# Shaping a minibinder against an archaeal peptidyl-tRNA hydrolase

The target is an archaeal peptidyl-tRNA hydrolase, an enzyme that frees tRNA from unfinished peptides. The site is a largely helical surface where small and nonpolar side chains lie among lysines and arginines. An 85-residue minibinder meets it with a helix, two strands and adjoining loops.

Target sequence: MHWRTVETVAAAQLCPPRWGNDLTSRGDPGFVAPKLVVCVRTDLGMGKGKTAAQVGHASVRAAEAARRQDQSTSKAWKDAGQPKVVVTVTGSDELDEIRREARAANLPTHTVTDAGRTQLEPGTTTCLAVGPADGDRVDAVTGHLTLL

Starting binder: GEEELEEEMEMDLEDFFDFVEAALDEEVADDSDIVAMEVETPEEGDLLVVVKAIYIRDGKRFVIEIEARKVSGDIVRVRNRVRRQ

A model of the two together, with the target as the first chain:
């Protein structure tokens, strides 16, 4: 089952420009709309309910941080419908590699840990949010990962 | 659709995500019964996050929608709605 965050993005493009023929209101020329990617570990065997909760947690933290720290990107992301993509990593080593690459590229990152309601050890990192940031920059780090 | 459940409560945002997991586990017996899931961060007024799922239970389609609205500090108002589609 694929997450529906990409379809949510399309709704934002239905907003009309103020002047009817003003094409500059389509967003910043030369960039893909900002997006958020949430990388989820598949080796943990999380059910869909826990996955939704962890993705929601990462998404809220990333959105809040963007609003405080990068208002122009936050606004562009919101105007584009806040595109979110959920992808998979196979374990903690791959998650750490992605986090390191994102940080080296000066992309925002947020990890989420499990509080221990399942068989997971307390403090287990379950997912990593990358962005929201320019779509091409996020894709350079996460674009090779498989969609969830 | 016909509404089957509506509840409202307040909790810390951190507890909200535990509530989401528990609410989905109560409604959905098997992950294969989930038709679709969405997570949104709308930022419309005080609305922080919406988790929505469409699922099959007893041969019927249902929608669950769980949202958190900012109240004060770390406290959110949670609304959990289940309706038959």
């Amino acid at each position: 089952m694929h997450w529906r965050t990409v379809e949510t993005v399309a709704a934002a493009q239905l907003c009309p420009p103020r002047w009817g023929n003003d094409l500059t209101s389509r967003g910043d020329p030369g960039f893909v709309a900002p997006k958020l990617v949430v990388c989820v570990r598949t080796d943990l065997g999380m059910g869909k309910g826990k996955t939704a909760a962890q993705v929601g947690h990462a998404s809220v933290r990333a959105a809040e941080a963007a609003r405080r720290q990068d208002q122009s990107t936050s606004k562009a992301w919101k105007d584009a419908g806040q595109p979110k993509v959920v992808v998979t990593v196979t374990g903690s080593d791959e998650l750490d590699e992605i986090r390191r690459e994102a940080r080296a590229a000066n992309l925002p990152t947020h990890t989420v840990t499990d509080a221990g309601r399942t068989q997971l050890e307390p403090g287990t990192t379950t997912c990593l949010a990358v962005g929201p940031a320019d779509g091409d920059r996020v894709d350079a780090v996460t674009g090779h990962l498989t969609l969830l | 659709g016909e509404e089957e459940l509506e509840e409202e409560m307040e909790m810390d945002l951190e507890d909200f995500f535990d509530f989401v997991e528990a609410a989905l586990d109560e409604e959905v017996a098997d992950d294969s019964d989930i038709v679709a899931m969405e997570v949104e961060t709308p930022e419309e007024g005080d609305l922080l996050v919406v988790v929505k799922a469409i699922y099959i239970r007893d041969g019927k389609r249902f929608v669950i929608e769980i949202e958190a609205r900012k109240v004060s500090g770390d406290i959110v108002r949670v609304r959990n709605r289940v309706r038959r589609q």

All structures and outcomes here are computed, with a structural prediction rather than an experiment deciding each comparison. Each round alters the working design, the best so far, and is judged against it. Substitutions are always in the binder, and the partners they touch are in the target.

## Round 1

We start with Phe17→Ile, Glu38→Arg, Thr41→Phe and Glu43→Asp. Phe17, on the binder's helix, covers target Ala53, Gly56, His57 and Val60, while Glu38 touches Arg4. In the loop, Thr41 hydrogen-bonds to target Gln82 and Lys84, and Glu43 pairs with Arg67.

Predicted binding is much weaker, and the binder docks differently. Ile17 meets target Arg61 instead, Phe41 lies against Trp77 and its neighbors, and Arg38 and Asp43 hold nothing steadily. Losing the broad ring at 17 and the hydroxyl at 41 could both matter.

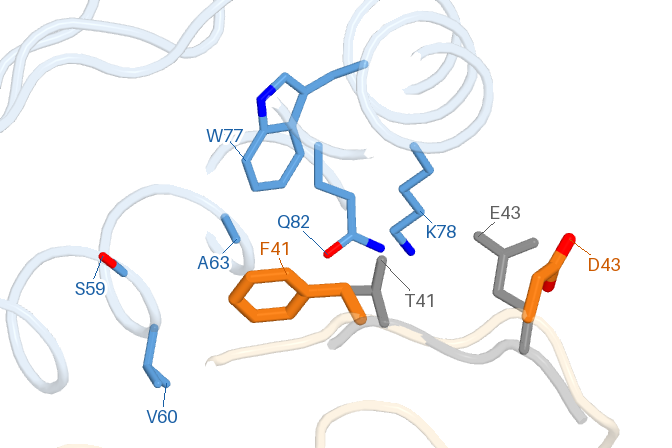
Thr41→Phe and Glu43→Asp near target Val60, Trp77 and Gln82, with the old binder overlaid on the new pose, old side chains gray, new ones orange and target residues blue. Here and below, any dashes link polar atoms that lie close in one sampled model; the text goes by what most predictions agree on, which may be fewer bonds.

## Round 2

Ile34→Tyr replaces a loop residue resting on target Met1 and Lys48. Val39→His changes a strand residue that only brushes the surface around target Gly56.

The pair gives far weaker predicted binding. Tyr34 finds no steady partner, His39 grazes target Lys84, and binder Asp31 loses its hydrogen bonds to Lys48 as the pose shifts. The larger rings may fit poorly here.

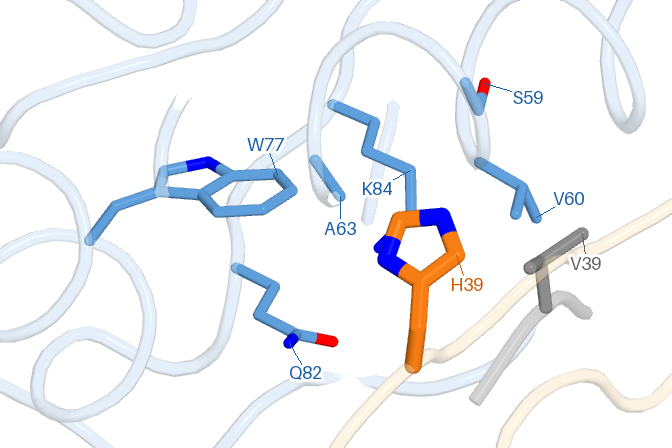
Val39→His near target Ser59 and Lys84, with the old binder overlaid on the new pose.

## Round 3

Asp31→Lys reverses the charge of a loop residue hydrogen-bonded to target Lys48. It comes with Glu40→Ile, at a strand position just reaching target Lys84.

Binding is predicted to be much weaker. Lys31 makes no lasting contact, Ile40 stays peripheral, and binder Thr41 loses its bond to target Lys84. Removing two acids and adding a base probably suits this lysine-rich surface badly.

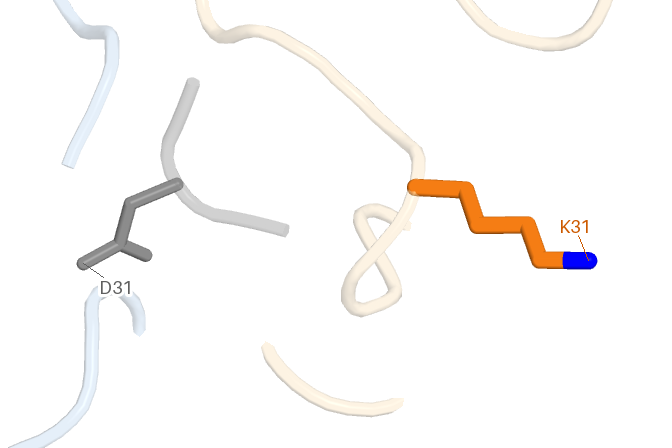
Asp31→Lys, with the old binder overlaid on the new pose and no target residue close enough to draw.

## Round 4

This round combines Leu13→Ile, Glu21→Asn, Glu43→Tyr and Val49→Ala. Leu13 skims target Val60, and Val49 sits against it. Glu21 and Glu43 form salt bridges with target Lys50 and Arg67, respectively.

The result is far weaker predicted binding. Ile13 now contacts target Val60 and Tyr43 hydrogen-bonds to Glu64, but Asn21 and Ala49 hardly reach the surface. The new contacts apparently cannot repay the lost charge pairs and thinner packing at 49.

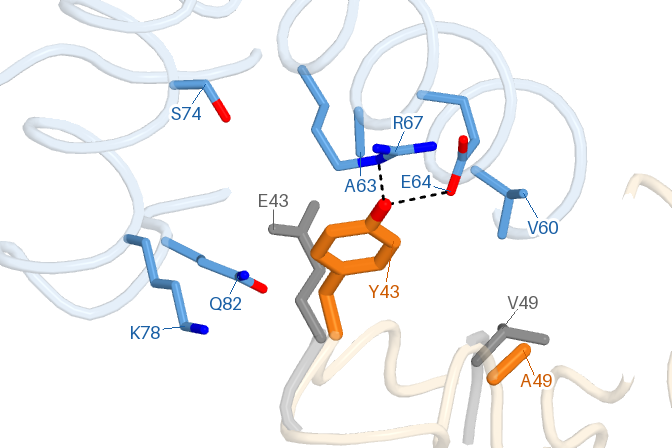
Glu43→Tyr and Val49→Ala beside target Val60, Glu64 and Arg67.

## Round 5

Next come Leu24→Ala, Met37→Ala, Glu38→Asp and Thr41→Gly. Leu24 covers target Gly49, Met37 lies against Trp3, Lys48 and Ala52, Glu38 touches Arg4, and Thr41 bonds to Gln82 and Lys84.

Predicted binding becomes much weaker, with no reliable placement of the binder. New contacts cannot be read, but shortening all these side chains plausibly removes too much interface.

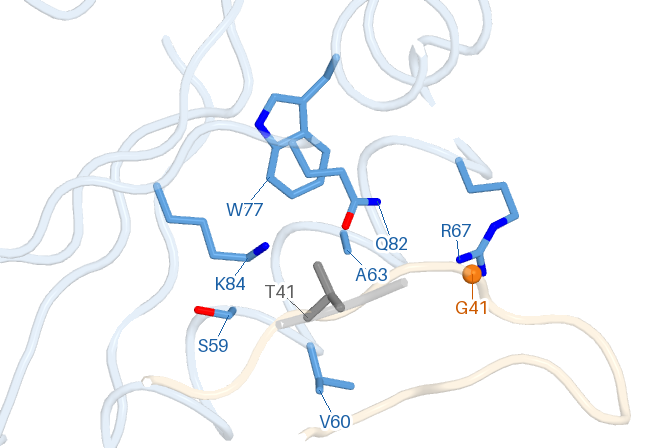
Thr41→Gly near target Ser59, Gln82 and Lys84, with the variant overlaid on the earlier pose.

## Round 6

Val20→Leu enlarges a helix residue touching target Ala53. Thr41→Glu puts a charge where threonine fits against target Ser59, Val60 and Lys84.

This variant has weaker predicted binding. Leu20 still touches target Ala53, and Glu41 bonds to Ser59 and forms a salt bridge with Lys84. However, Glu41 leaves Val60, and binder Phe17 slips off target Ala53. The added charge pair seems to come at the expense of close fit.

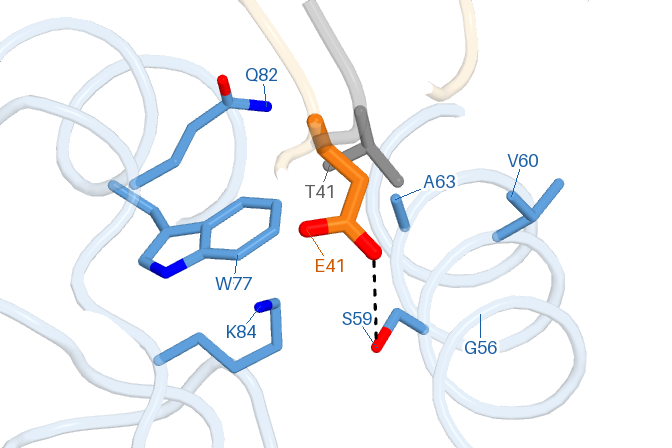
Thr41→Glu among target Ser59, Val60, Gln82 and Lys84.

## Round 7

Leu24→Asn makes the residue over target Gly49 polar, and Glu40→Gln neutralizes an acid at the fringe of Lys84.

Much weaker binding is predicted, although binder Glu43 gains a salt bridge to target Lys78. Asn24 only grazes Gly49, and Gln40 remains marginal. Glycine leaves backbone exposed for a neighbor to cover, which leucine probably does better, though the lost charge may also count.

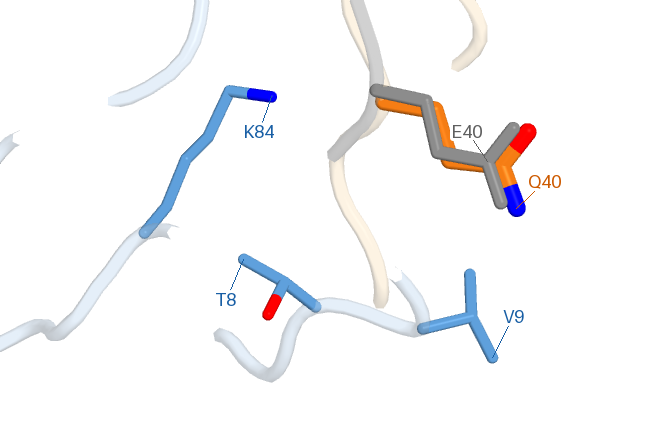
Glu40→Gln near target Thr8, Val9 and Lys84.

## Round 8

Both substitutions, Val28→Ile and Ile34→Leu, lie in one loop. Val28 has no steady partner, while Ile34 rests on target Met1 and Lys48.

Predicted binding is stronger, and this becomes the working design. Ile28 lies against target Lys48 and hydrogen-bonds to it through its own backbone, while Leu34 draws away. In the shifted pose, binder Asp25 bonds to the backbone of target Gly49, and binder Val39 to Lys84. The loop appears to reseat around Lys48, though neither substitution can be credited alone.

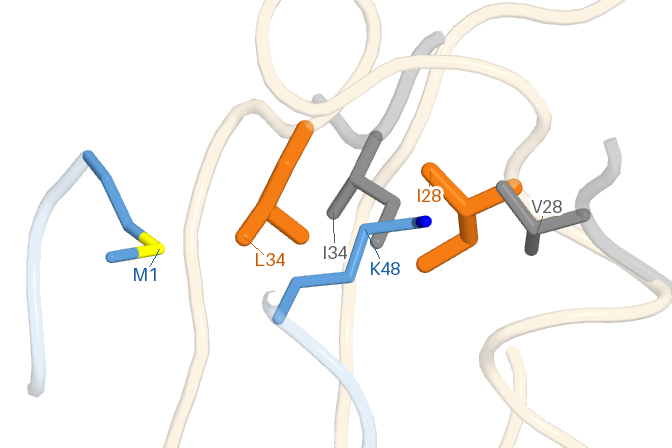
Ile34→Leu and Val28→Ile beside target Met1 and Lys48.

## Round 9

The substitutions are Phe17→Gln, Glu21→Arg, Asp25→Asn and Met37→Trp. Phe17 covers the patch around target Gly56, Glu21 and Asp25 pair with Lys50 and Lys48, and Met37 touches Ala52.

No convincing pose emerges, and predicted binding is far weaker. The helix gives up its ring and two acids while presenting arginine toward a lysine, any of which could be costly, as could the bulk of tryptophan.

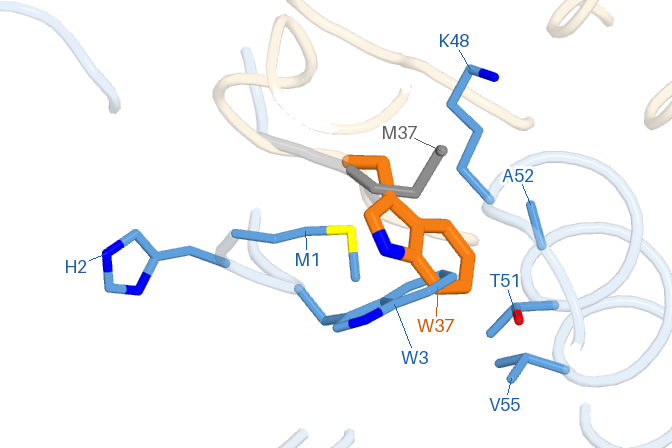
Met37→Trp near target Trp3, Lys48 and Ala52, with the variant overlaid on the earlier pose.

## Round 10

Here we have Asp31→Thr, Leu34→Trp, Glu38→Asp and Glu40→Lys. Asp31 now forms a salt bridge with target Lys48, which Leu34 just brushes. Glu38 skims the target's N-terminal segment, and Glu40 skims Gln82 and Lys84.

Predicted binding comes out much weaker. Trp34 contacts target Lys48 and Ala52, but Thr31 and Lys40 hold nothing, Asp38 stays marginal, and binder Phe17 loses target Ala53. The missing negative charge may hurt, and the large ring may displace the binder.

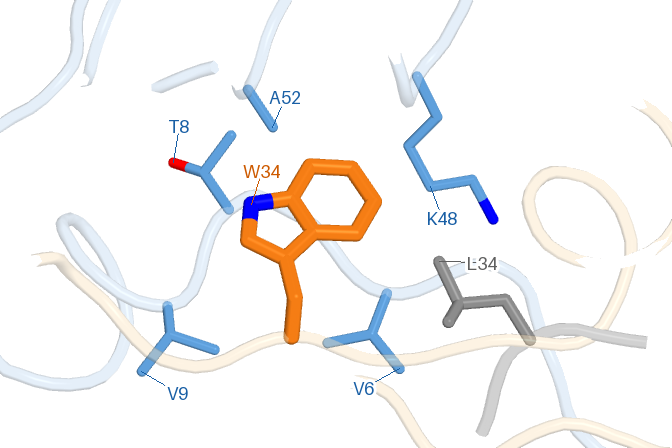
Leu34→Trp near target Lys48 and Ala52, with the old binder overlaid on the new pose.

## Round 11

Glu43→Asp shortens an acid that pairs with target Arg67 and bonds to Ser74 and Lys78. Ala53→Leu enlarges a binder strand residue with no steady target contact.

The prediction is for far weaker binding. Asp43 keeps Arg67 and Lys78 but loses Ser74, and Leu53 remains off the interface. Binder Val20, Glu21 and Asp25 all lose contacts, so the leucine may be disturbing the binder's own packing and moving its helix.

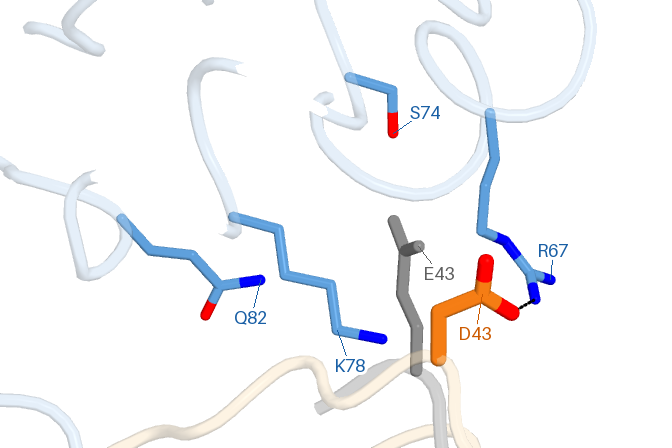
Glu43→Asp beside target Arg67, Ser74 and Lys78.

## Round 12

Asp25→Leu, Leu34→Phe, Met37→Asp and Val39→Leu come together. Asp25 holds target Lys48 and Gly49, Leu34 grazes Lys48, Met37 contacts Ala52, and Val39 lies on Gly56 with its backbone bonded to Lys84.

Predicted binding is much weaker, and the complex has no dependable pose. Leucine cannot make the polar bonds of Asp25, and aspartate is probably a poor partner for target Ala52.

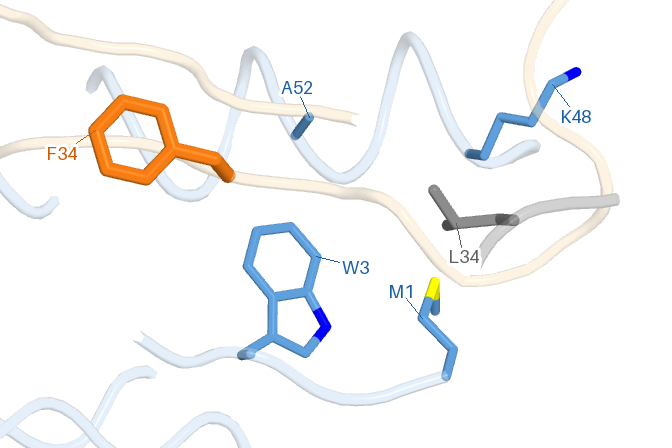
Leu34→Phe near target Met1, Trp3 and Lys48, with the variant overlaid on the earlier pose.

## Round 13

Val20→Ile and Glu21→Val alter neighbors on the helix. Val20 touches target Ala53, while Glu21 lies over Gly49 and pairs with Lys50.

Together they yield much weaker predicted binding. Ile20 keeps its contact and Val21 still touches target Lys50, but the salt bridge is gone, and binder Phe17, Asp25 and Val39 lose contacts. Nonpolar packing seems no replacement for the acid at 21.

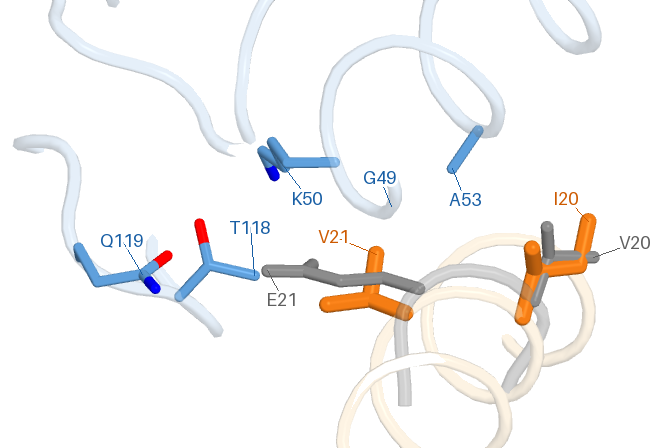
Glu21→Val and Val20→Ile beside target Gly49, Lys50 and Ala53.

## Round 14

Leu34→Ile restores the starting residue where leucine lightly touches target Lys48. Val35→Glu adds charge at a strand position without a steady partner.

Binding is predicted to be weaker. Ile34 sits more firmly on target Lys48, Glu35 finds nothing, and binder Val39 loses its backbone bond to Lys84. Glutamate favors strands less than valine does, which may contribute.

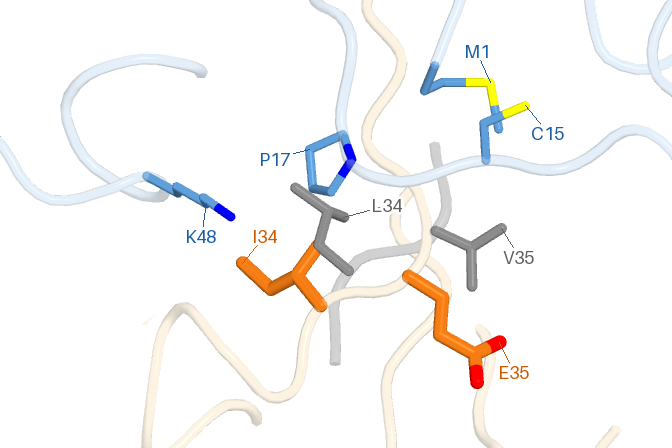
Leu34→Ile and Val35→Glu near target Met1, Pro17 and Lys48.

## Round 15

Glu38→Gln and Glu40→Ala remove two strand acids. Glu38 only brushes target Trp3 through Val6, and Glu40 brushes Gln82 and Lys84.

Predicted binding is far weaker. Gln38 grazes target Glu7, Ala40 has no partner, and the shifted binder loses hydrogen bonds to Gly49 and Lys84. The faint original contacts do not explain so large a change, though longer-range attraction to this basic surface might.

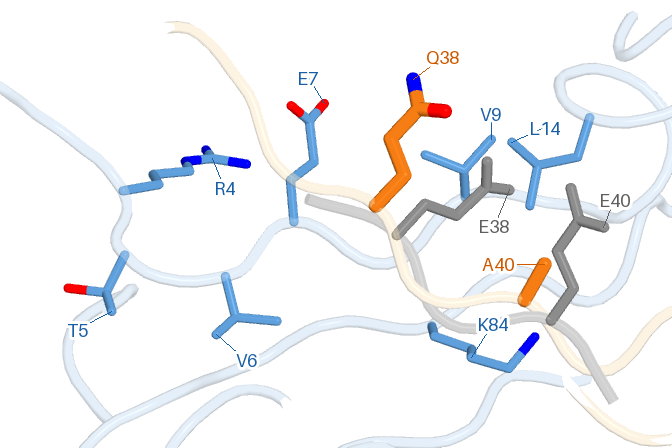
Glu38→Gln and Glu40→Ala near target Arg4, Glu7 and Lys84.

## Round 16

This set is Ala36→Glu, Glu43→Asp, Val49→Ile and Val71→Ile. The strand residues Ala36 and Val71 have no steady target contacts, Glu43 pairs with target Arg67, and Val49 touches Val60.

Stronger binding is predicted, and all four substitutions enter the working design. Glu36 forms a salt bridge with target Arg18, and Ile49 spans Gly56 and Val60. Asp43 keeps Arg67, Ile71 stays off the interface, and binder Thr41 regains its bond to Lys84 as Val39 loses its own. The new charge pair and fuller packing are likely contributors, and aspartate at 43 is evidently tolerable here.

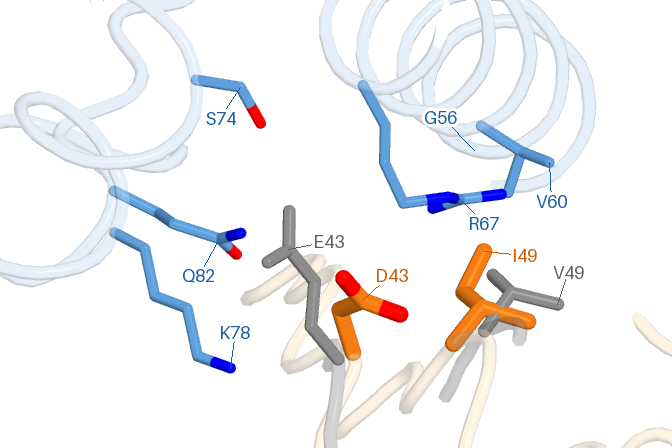
Glu43→Asp and Val49→Ile beside target Gly56, Val60 and Arg67.

## Round 17

Leu34→Ile and Val35→Glu return in a changed setting: Leu34 now rests on target Pro17, and Val35 brushes Pro17 and Arg18.

Predicted binding is again weaker. Ile34 moves to target Lys48, and Glu35 makes no steady contact. Binder Asp25 loses its salt bridge to Lys48 and Ile28 lets go of it, suggesting that isoleucine at 34 competes with a better arrangement around this lysine.

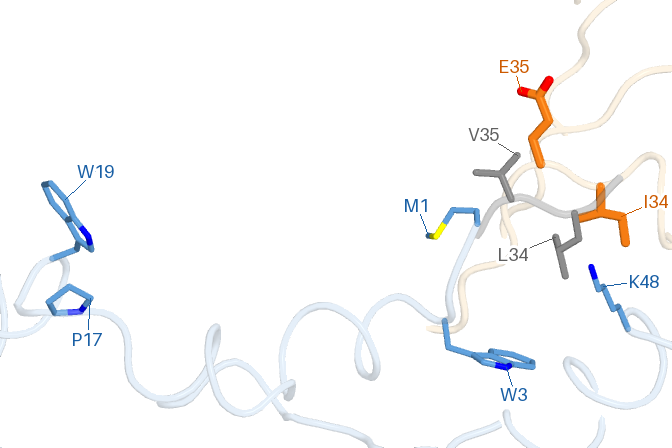
Leu34→Ile and Val35→Glu near target Pro17, Trp19 and Lys48.

## Round 18

Now come Glu14→Leu, Ala29→Met, Asp31→Glu and Asp43→Ile. Glu14 hydrogen-bonds to target His57, Ala29 grazes Lys48, and Asp31 and Asp43 pair with Lys48 and Arg67.

The combination has weaker predicted binding. Leu14 hardly reaches target His57, and Met29 has no partner. Glu31 keeps a bond to the Lys48 backbone and Ile43 lies against Arg67 and Lys78, but both salt bridges disappear. The lost polar contacts are the likely cost.

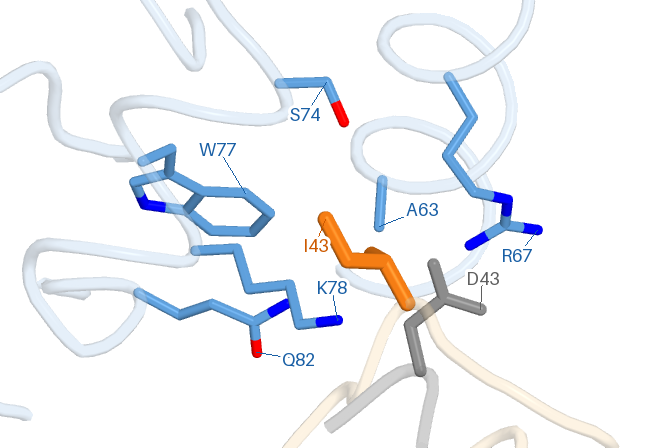
Asp43→Ile beside target Arg67, Trp77 and Lys78.

## Round 19

Leu34→Ile is paired with Leu48→Phe. Binder Leu34 rests on target Pro17, and binder Leu48, on a strand, touches target Val60.

Much weaker predicted binding follows. Ile34 contacts target Met1 and Lys48, while Phe48 extends from Val60 to Glu64. Binder Glu36 and Glu38 gain salt bridges to target Arg4, but Glu14, Asp25 and Ile28 lose polar contacts. Either substitution could drive the shift, although the disruption around target Lys48 resembles round 17.

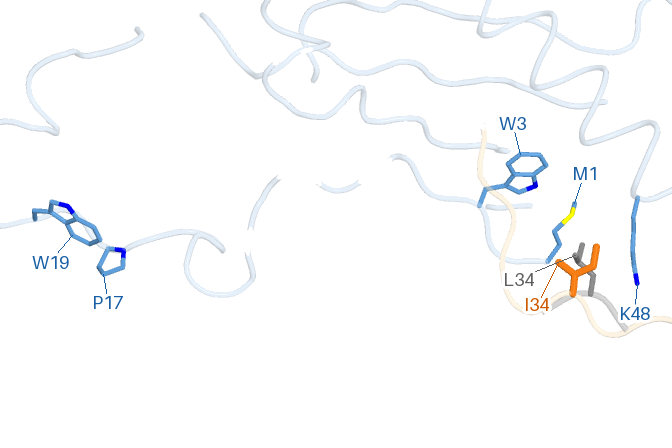
Leu34→Ile near target Met1, Pro17 and Lys48.

## The resulting design

The best design is that of round 16, carrying Val28→Ile, Ile34→Leu, Ala36→Glu, Glu43→Asp, Val49→Ile and Val71→Ile. Its interface is modelled with confidence, and its predicted binding is stronger than that of the starting binder.

Final sequence: GEEELEEEMEMDLEDFFDFVEAALDEEIADDSDLVEMEVETPDEGDLLIVVKAIYIRDGKRFVIEIEARKISGDIVRVRNRVRRQ

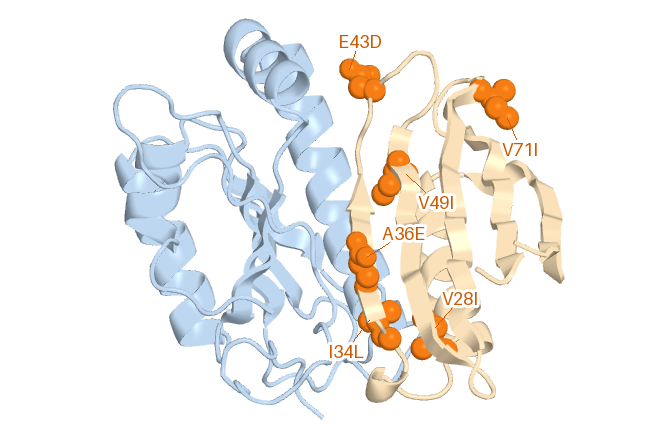
The final complex, with the target pale blue, the binder pale orange and side chains that differ from the start as orange spheres.

## What this target wants

The predictions favor a close-fitting nonpolar center ringed by acids, though no substitution was tested alone. Binder Phe17 covers target Ala53, Gly56, His57 and Val60, supported by aliphatic side chains at 20, 24, 48 and 49. Binder Met37 fits against target Trp19 and Ala52, with its backbone bonded to Arg18. At binder position 41, compact threonine provides both packing and hydrogen bonds to target Gln82 and Lys84.

Around the rim, binder Asp18 pairs with target Arg117, Glu21 with Lys50, Glu36 with Arg18 and Asp43 with Arg67, while Glu14 bonds to His57. Target Lys48 is best served by aspartates at binder positions 25 and 31 and isoleucine at 28, with leucine at 34 resting on target Pro17.

The predictions disfavor neutralizing or reversing these acids, removing even the peripheral ones at 38 and 40, trimming the nonpolar center, and introducing rings at 34, 41 or 48. A new contact is worth little if the binder must give up its established ones to make it.